The binder, a nanobody, covered a largely hydrophobic surface of helices and adjoining loops on an ArsR family transcriptional regulator from Epsilonproteobacteria. All structures and outcomes below were computed, and none was tested experimentally.

Target: MDRFLQTSGALYDETRVKILRFLLENGASCVCELQSSLDLGQSRLSRHLKILKDAGFLTSKREGKWIYYDLSKDLDPLQQCALEVIKQLPIDLPNKMKECSI

Starting nanobody: QVQLQESGGGLVQPGGSLRLSCAASGSTYINLFMGWYRQVPGKERELVATILRSGTTFFADSARGRFTISRGNAKNTVYLQMNNLKPEDTAVYYCWSLDASPSGPRTWGQGTQVTVSS

Predicted starting complex, target first:
Amino acid sequence: MDRFLQTSGALYDETRVKILRFLLENGASCVCELQSSLDLGQSRLSRHLKILKDAGFLTSKREGKWIYYDLSKDLDPLQQCALEVIKQLPIDLPNKMKECSI
Amino acid sequence: QVQLQESGGGLVQPGGSLRLSCAASGSTYINLFMGWYRQVPGKERELVATILRSGTTFFADSARGRFTISRGNAKNTVYLQMNNLKPEDTAVYYCWSLDASPSGPRTWGQGTQVTVSS
Repeated sequence: MDRFLQTSGALYDETRVKILRFLLENGASCVCELQSSLDLGQSRLSRHLKILKDAGFLTSKREGKWIYYDLSKDLDPLQQCALEVIKQLPIDLPNKMKECSI
Repeated sequence: QVQLQESGGGLVQPGGSLRLSCAASGSTYINLFMGWYRQVPGKERELVATILRSGTTFFADSARGRFTISRGNAKNTVYLQMNNLKPEDTAVYYCWSLDASPSGPRTWGQGTQVTVSS
């Protein structure tokens, strides 16, 4: 039940749907790539990423000064189906910026 | 066991309009996404429009600017207003929802035929 409610809350927001779509298309991405590609301020992006991670959609890994986010390997069936739907949504996203230099 | 009941399909002339309705019934806790797919015989189902619980909408390129999607007062009903219909819009239109269902997270309606022909 709690995971279902977290999933529902995570998918409520259009920006979080776009973040998930970006990761589906581009793979693991650092915060700077997400900020520039999605035109998001750092504090707003951090809040969205925390919500997505707490719901179980994302994992994170620190490499140097940057945190990389990727889709979790341990998605439940609702989350898996939600990502399949998101992959089909007609969302126009820019291509991933060049990887973070640091 | 969510069930989806569609209505509003039919025959219209090119340039005409139709409004499709889809009502969800049964034990539905939260419908995360609702929307419409369509299927032309011999082709796979294609997305037409999706609406989130927040009211945010997404439209396929073929529908953008001509179709609108909205939720009804009960939040478990979705409408597809189709304007300026073209012969290529002829298809079976399926309502669908994403929710926590024991039989799987995605539920489909039975489909309603839309035919655009002079």

Numbering is sequential along each chain and follows no antibody scheme. Initially, the binder's CDR1 reached from target Phe4 to Ile86, CDR2 met target Tyr12, Glu14 and the Leu89–Ile91 loop, and CDR3 lay along the helix bearing target Pro77, Leu78 and Cys81. Each design was made from, and compared with, the best so far, called the incumbent. All replacements were in the binder.

## Design 1

F33N/P105V was predicted to bind far worse than the starting nanobody. Binder Phe33 had packed against target Leu11, Ala82, Val85 and Ile86, and Pro105 against target Pro77, Leu78 and Cys81. The variant could not be placed reliably. A small polar asparagine probably suited the first, nonpolar patch poorly, although the valine may have contributed.

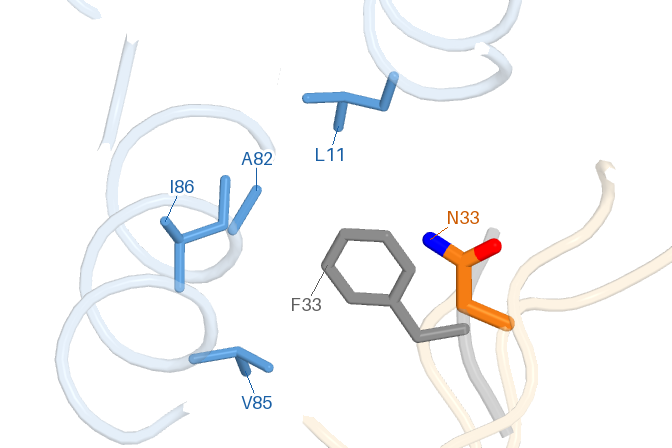
F33N overlaid on the starting pose near Leu11, Ala82, Val85 and Ile86, with the old side chain gray, the new one orange and target residues blue. Throughout, dashed lines are the polar contacts of just the one model drawn; some don't hold up in repeat predictions, and the text doesn't count them.

## Design 2

L52I/F59P was a better predicted binder and became the incumbent. In CDR2, Leu52 had grazed target Leu11, Tyr12 and Val17; isoleucine added faint contacts with target Asp13 and Glu14. Binder residue 59 only brushed target Pro90 before and after. Such small differences did not explain the gain, though both new residues may have restricted backbone motion.

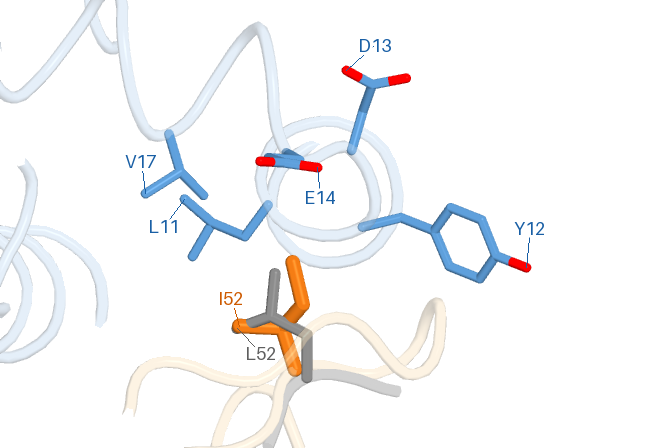
L52I beside target Leu11 to Glu14 and Val17.

## Design 3

I30L/A100W was computed to be strongly unfavorable. Both original residues, one in CDR1 and one in CDR3, had rested on target Phe4 in the starting complex, and the variant had no dependable pose. Tryptophan may have been too bulky for the space, but its effect was not separated from the leucine's.

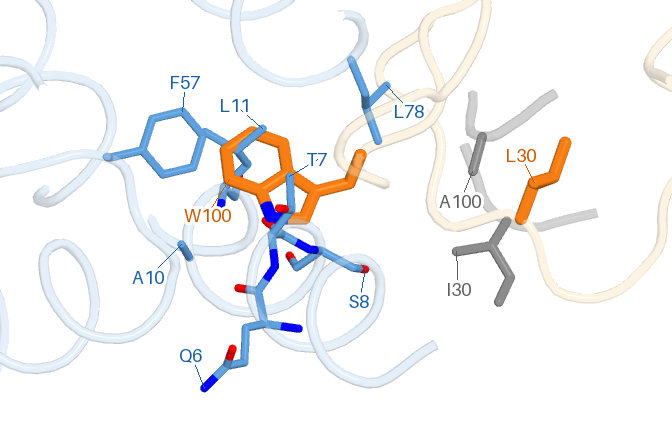
A100W/I30L overlaid on the incumbent's pose near target Thr7, Ser8, Leu11 and Leu78.

## Design 4

The calculation favored R53I/S54G/D99T/S101G, and all four replacements were carried forward. Ile53 still packed on target Tyr12 but lacked the arginine's hydrogen bond to target Ser8. Gly54 gave up the serine's packing and backbone hydrogen bond with that tyrosine, now only skimming it. In CDR3, Thr99 added a light touch on target Phe4 to one on Leu78, residue 101 still had no steady contact, and elsewhere binder Tyr29 regained Phe4. The two hydrogen bonds thus appeared dispensable, perhaps offset by a nonpolar neighbor for the tyrosine ring or by glycine's backbone freedom.

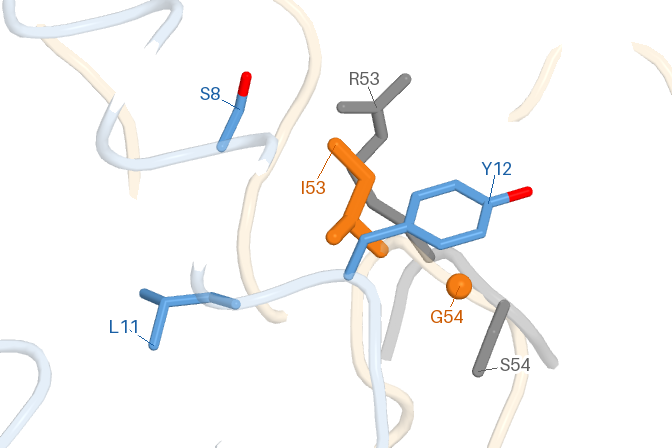
R53I/S54G beside target Ser8, Leu11 and Tyr12.

## Design 5

G54D/R106S was predicted to diminish binding sharply. Binder Gly54 had lain at the edge of target Tyr12, and Arg106 against target Cys81; no trustworthy complex emerged after the change. Aspartate brought a side chain and negative charge near target Asp13 and Glu14, while serine probably lacked the arginine's reach. Either could have been responsible.

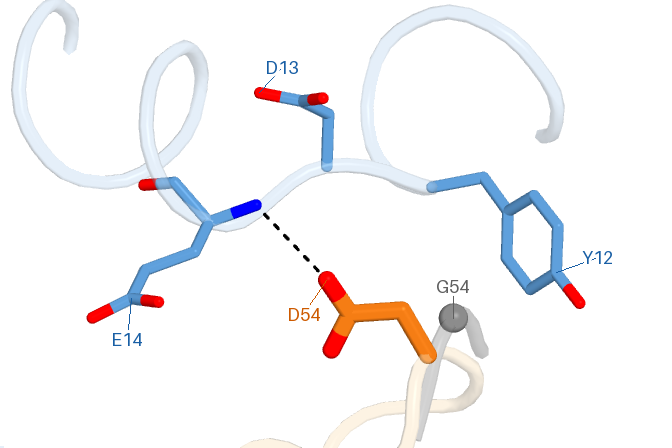
G54D near target Tyr12, Asp13 and Glu14.

## Design 6

G104A/P105R was predicted to boost binding and became the incumbent. Ala104 packed on target Pro77, where glycine had made no steady contact. Arg105 only grazed target Cys81, giving up the proline's packing there and on Leu78. Elsewhere, binder Pro102 gained target Phe4 as Leu32 lost it, framework Leu47 gained target Pro90, and Arg106 gained target Val85. The benefit may have come from CDR3 settling differently along the helix.

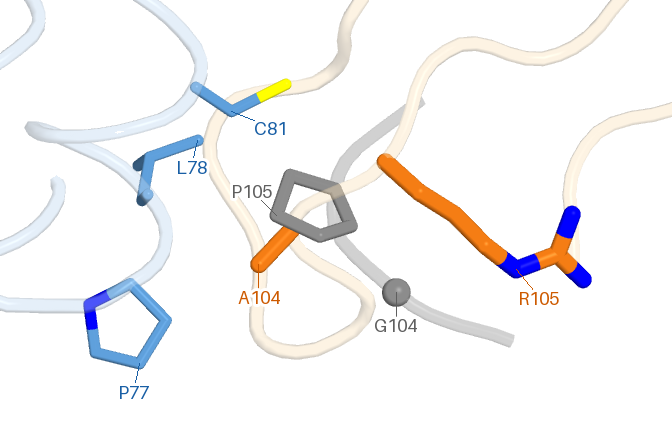
P105R/G104A beside target Pro77, Leu78 and Cys81.

## Design 7

L32I/F33D/G54I/R106Y was a much poorer predicted binder. Its placement was uncertain, whereas the incumbent's Leu32 had packed on target Ser8, Leu11 and Leu78, and its Arg106 had hydrogen-bonded to target Gln88. Burying an aspartate in the hydrophobic site of binder Phe33 was a likely cost, though the other replacements, including added bulk at 54, could have shared the blame.

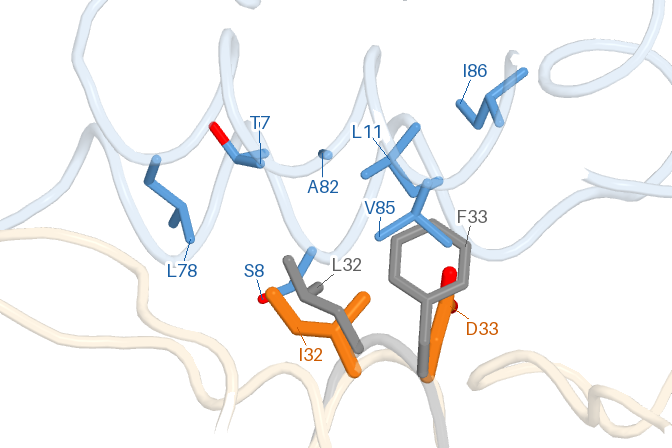
F33D/L32I overlaid on the incumbent's pose near target Leu11, Leu78, Ala82, Val85 and Ile86.

## Design 8

The calculation strongly disfavored T50F/G54Y/F58H/L98F. Binder Thr50 and Phe58 had covered target Leu89, with Phe58 extending to Pro90 and Ile91, while Leu98 had fitted against target Leu78, Cys81 and Ala82. No convincing arrangement was found for the variant. Three new aromatic rings may have crowded the interface, and histidine offered the target loop a more polar partner.

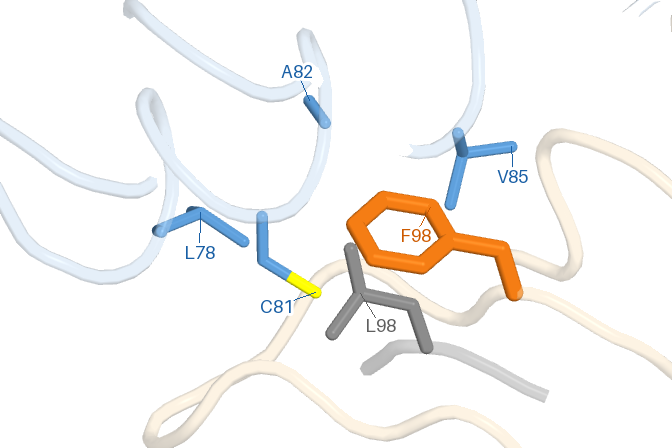
L98F beside target Leu78, Cys81, Ala82 and Val85.

## Design 9

F33P/L98P was predicted to bind much worse. The original side chains had met at target Ala82 and together spanned the surface from Leu11 to Ile86. With prolines, the binder had no well-defined position. Proline is short and cannot donate a backbone hydrogen bond, so it may have both removed packing and distorted the binder.

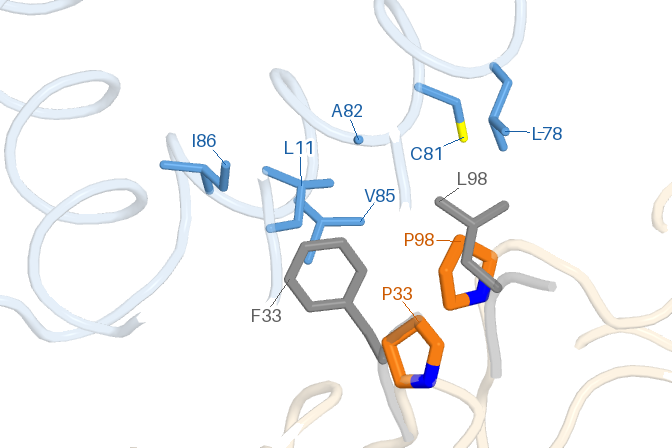
F33P/L98P overlaid on the incumbent's pose near target Leu11, Leu78, Cys81, Ala82, Val85 and Ile86.

## Design 10

G54S/T56I/A100G/A104G was computed to be highly unfavorable. Ser54 restored the backbone hydrogen bond to target Tyr12, and Ile56 kept the threonine's contact with target Glu14, though now setting a nonpolar group against an acid. Gly100 lost a faint contact with target Ser8, Gly104 only brushed target Pro77, and binder Pro102 left target Phe4. The two glycines may have loosened CDR3; the recovered hydrogen bond did not compensate.

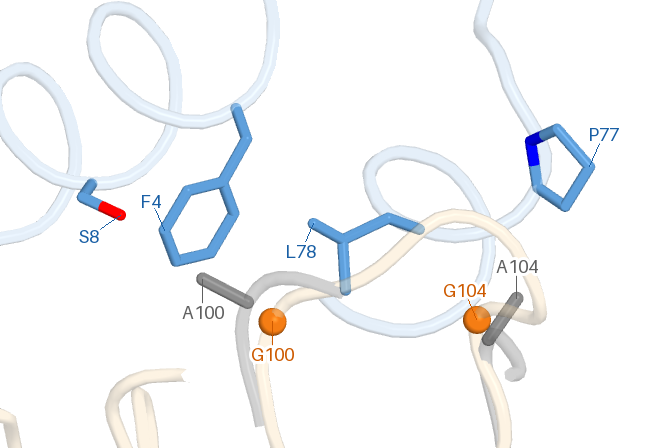
A104G/A100G near target Phe4, Ser8, Pro77 and Leu78.

## Design 11

L98V/G101I/A104Q/R105S was a poorer predicted binder. The shorter Val98 kept target Cys81 but lost Leu78 and Ala82, Gln104 merely skimmed target Pro77, and residue 105 remained marginal. Binder Ile101, Ile30 and Ala100 now packed on target Phe4 in place of Tyr29 and Pro102, while binder Leu47 lost target Pro90. New contacts around Phe4 apparently could not offset thinner coverage of the helix.

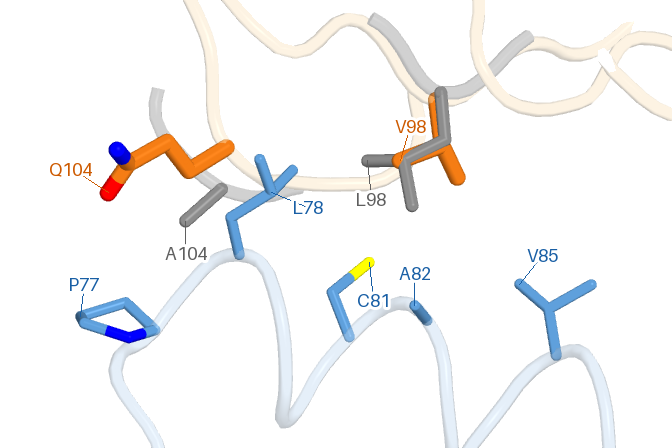
L98V/A104Q beside target Pro77, Leu78, Cys81, Ala82 and Val85.

## Design 12

P102A/R105L was predicted to diminish binding. Leu105 packed on target Pro77, Leu78 and Cys81, far more than arginine had. However, Ala102 lost the proline's contact with target Phe4, and binder Tyr29, Leu47 and Ala104 lost target Phe4, Pro90 and Pro77, respectively. Removing the proline or inserting the leucine may have reshaped CDR3 at the expense of other contacts.

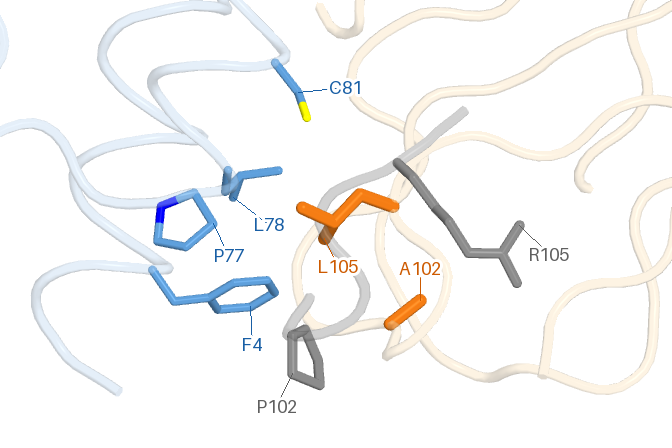
R105L/P102A near target Phe4, Pro77, Leu78 and Cys81.

## Design 13

Y29T/A100T left predicted binding about unchanged, and the incumbent stayed. Thr29 lost the tyrosine's contact with target Phe4, as did binder Pro102, but Thr100 packed on target Phe4 and Leu78, which alanine had only grazed. Binder Ile30 also gained target Ser8. Different residues thus seemed able to cover Phe4.

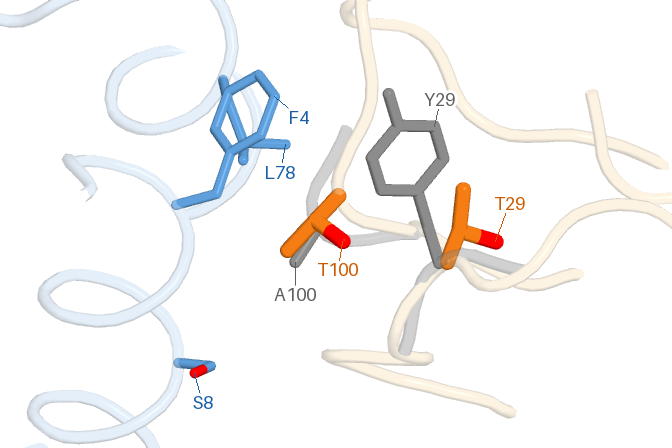
A100T/Y29T near target Phe4, Ser8 and Leu78.

## Design 14

I52R/A100G was predicted to bind far worse. Both original residues had made only light contacts, Ile52 with target Leu11 to Glu14 and Val17, and Ala100 with target Phe4, Ser8 and Leu78. Even so, the variant had no reliable pose. A long, charged arginine may not have fitted despite the nearby acids, or glycine may have destabilized CDR3.

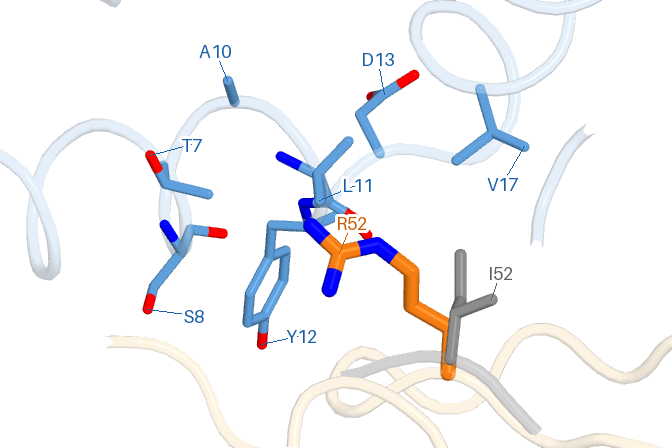
I52R overlaid on the incumbent's pose near target Leu11, Tyr12, Asp13 and Val17.

## Design 15

Y29W/G54R/L98E/R106S was strongly disfavored by the calculation, which could not settle on a complex. Glutamate put a charge where binder Leu98 had met nonpolar target residues, and serine was probably too short to match Arg106 at target Val85 and Gln88. Larger side chains near target Phe4 and Tyr12, at binder positions 29 and 54, were further possible causes.

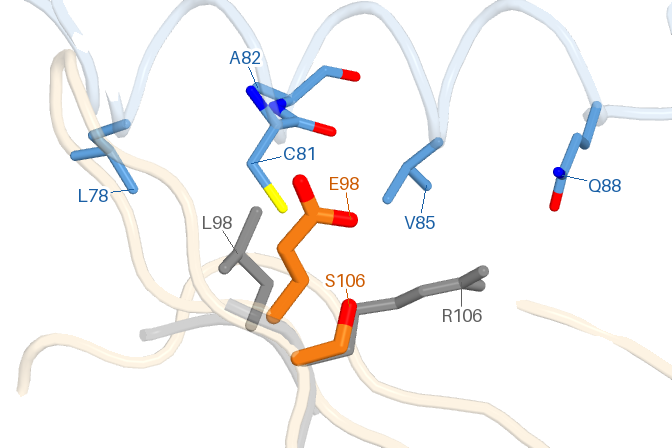
L98E/R106S overlaid on the incumbent's pose near target Leu78, Cys81, Ala82, Val85 and Gln88.

## Design 16

L32D/A100V was a far poorer predicted binder. Asp32 hydrogen-bonded to target Ser8 and kept Leu11 but lost the leucine's contact with Leu78. Val100 packed on target Phe4 and Leu78. Binder Ala104 shifted from target Pro77 to Leu78, and binder Tyr29 and Arg106 lost target Phe4 and Val85. Since similarly shaped threonine had been tolerated at 100, the charge beside target Leu11 was the likelier cause.

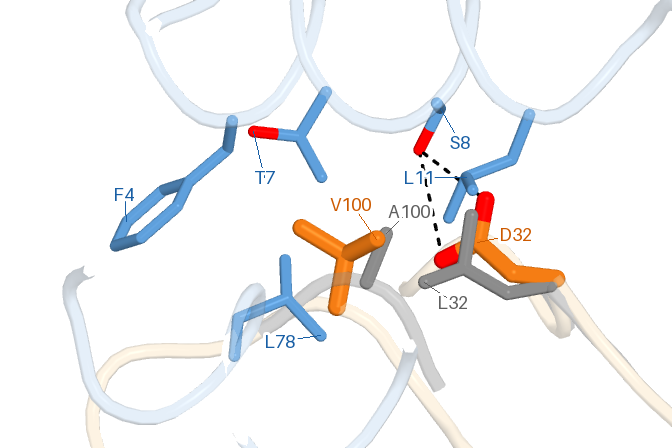
L32D/A100V near target Phe4, Ser8, Leu11 and Leu78.

## Design 17

I52R/I53Y/G54S/G101S was predicted to diminish binding greatly. Binder residues 52 to 54 had lain around target Tyr12, and Gly101 had brushed target Phe4 and Leu78; the variant's placement was unresolved. This second setback with Arg52 suggested a poor fit there, although Ser54 had also appeared in an unfavorable design.

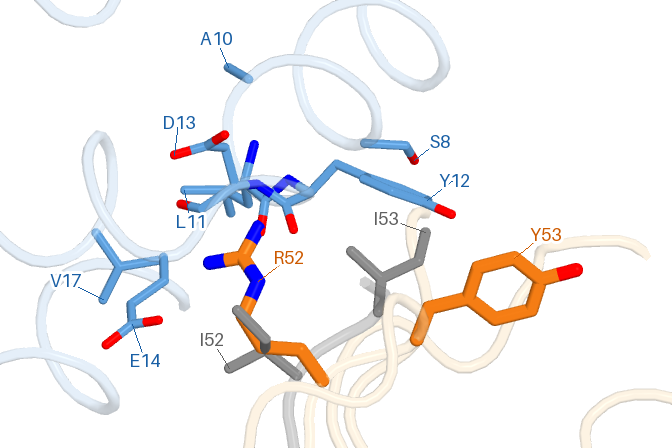
I52R/I53Y overlaid on the incumbent's pose near target Leu11, Tyr12, Asp13 and Glu14.

## Design 18

I53F/T56S/T99D/G101S was computed to be roughly neutral and was not kept. Phe53 packed on target Tyr12 as isoleucine had, Ser56 added a hydrogen bond to target Glu14, and residues 99 and 101 stayed peripheral. Binder Phe58 gained target Glu14 and Ala104 gained target Leu78, while Tyr29 lost target Phe4. The tolerated reversions at 99 and 101 hinted that the CDR2 replacements had mattered more in design 4.

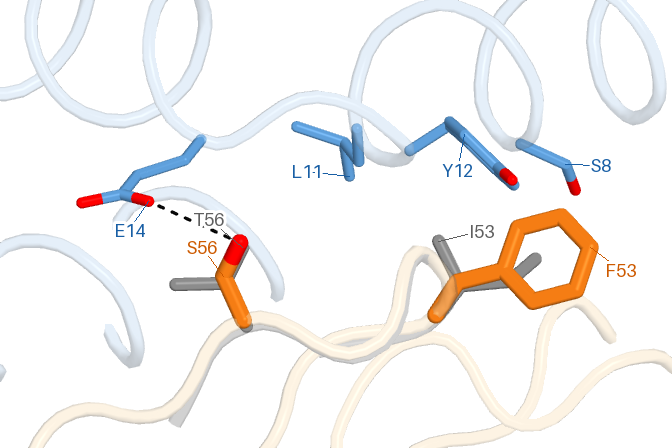
I53F/T56S beside target Ser8, Leu11, Tyr12 and Glu14.

## What the predictions favored

Design 6 was the best overall, carrying L52I/R53I/S54G/F59P/D99T/S101G/G104A/P105R. It had a confidently modelled interface and was predicted to bind far better than the starting nanobody.

Final nanobody: QVQLQESGGGLVQPGGSLRLSCAASGSTYINLFMGWYRQVPGKERELVATIIIGGTTFPADSARGRFTISRGNAKNTVYLQMNNLKPEDTAVYYCWSLTAGPSARRTWGQGTQVTVSS

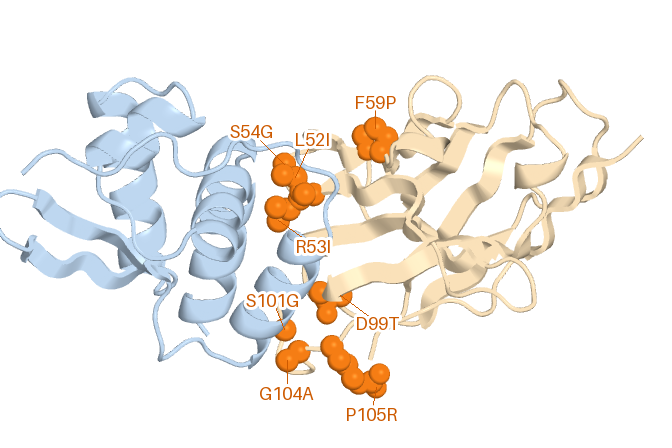
The final complex, with the target pale blue, the binder pale orange and side chains that differ from the start as orange spheres.

Because replacements always came in groups, the preferences at single positions remained inferences. The predictions favored a hydrophobic center, with an aromatic at binder position 33 against target Leu11, Ala82, Val85 and Ile86, and leucines at 32 and 98 flanking target Leu78. Binder Trp96 covered target Val85, while Leu47, Thr50 and Phe58 covered the target's Leu89–Ile91 loop. Binder Tyr37 and Arg106 supplied hydrogen bonds to target Gln88.

At the edges, the calculations favored a nonpolar residue at binder position 53 against target Tyr12, glycine at 54, a small hydroxyl residue at 56 near target Glu14, and alanine at 104 against target Pro77. Target Phe4 accepted varied partners. The changes to avoid, by these predictions, were charge or proline in the hydrophobic center, a shorter or bulkier residue at 98, arginine at 52, a side chain at 54, and loss of Arg106. An added hydrogen bond was no dependable substitute for nonpolar packing.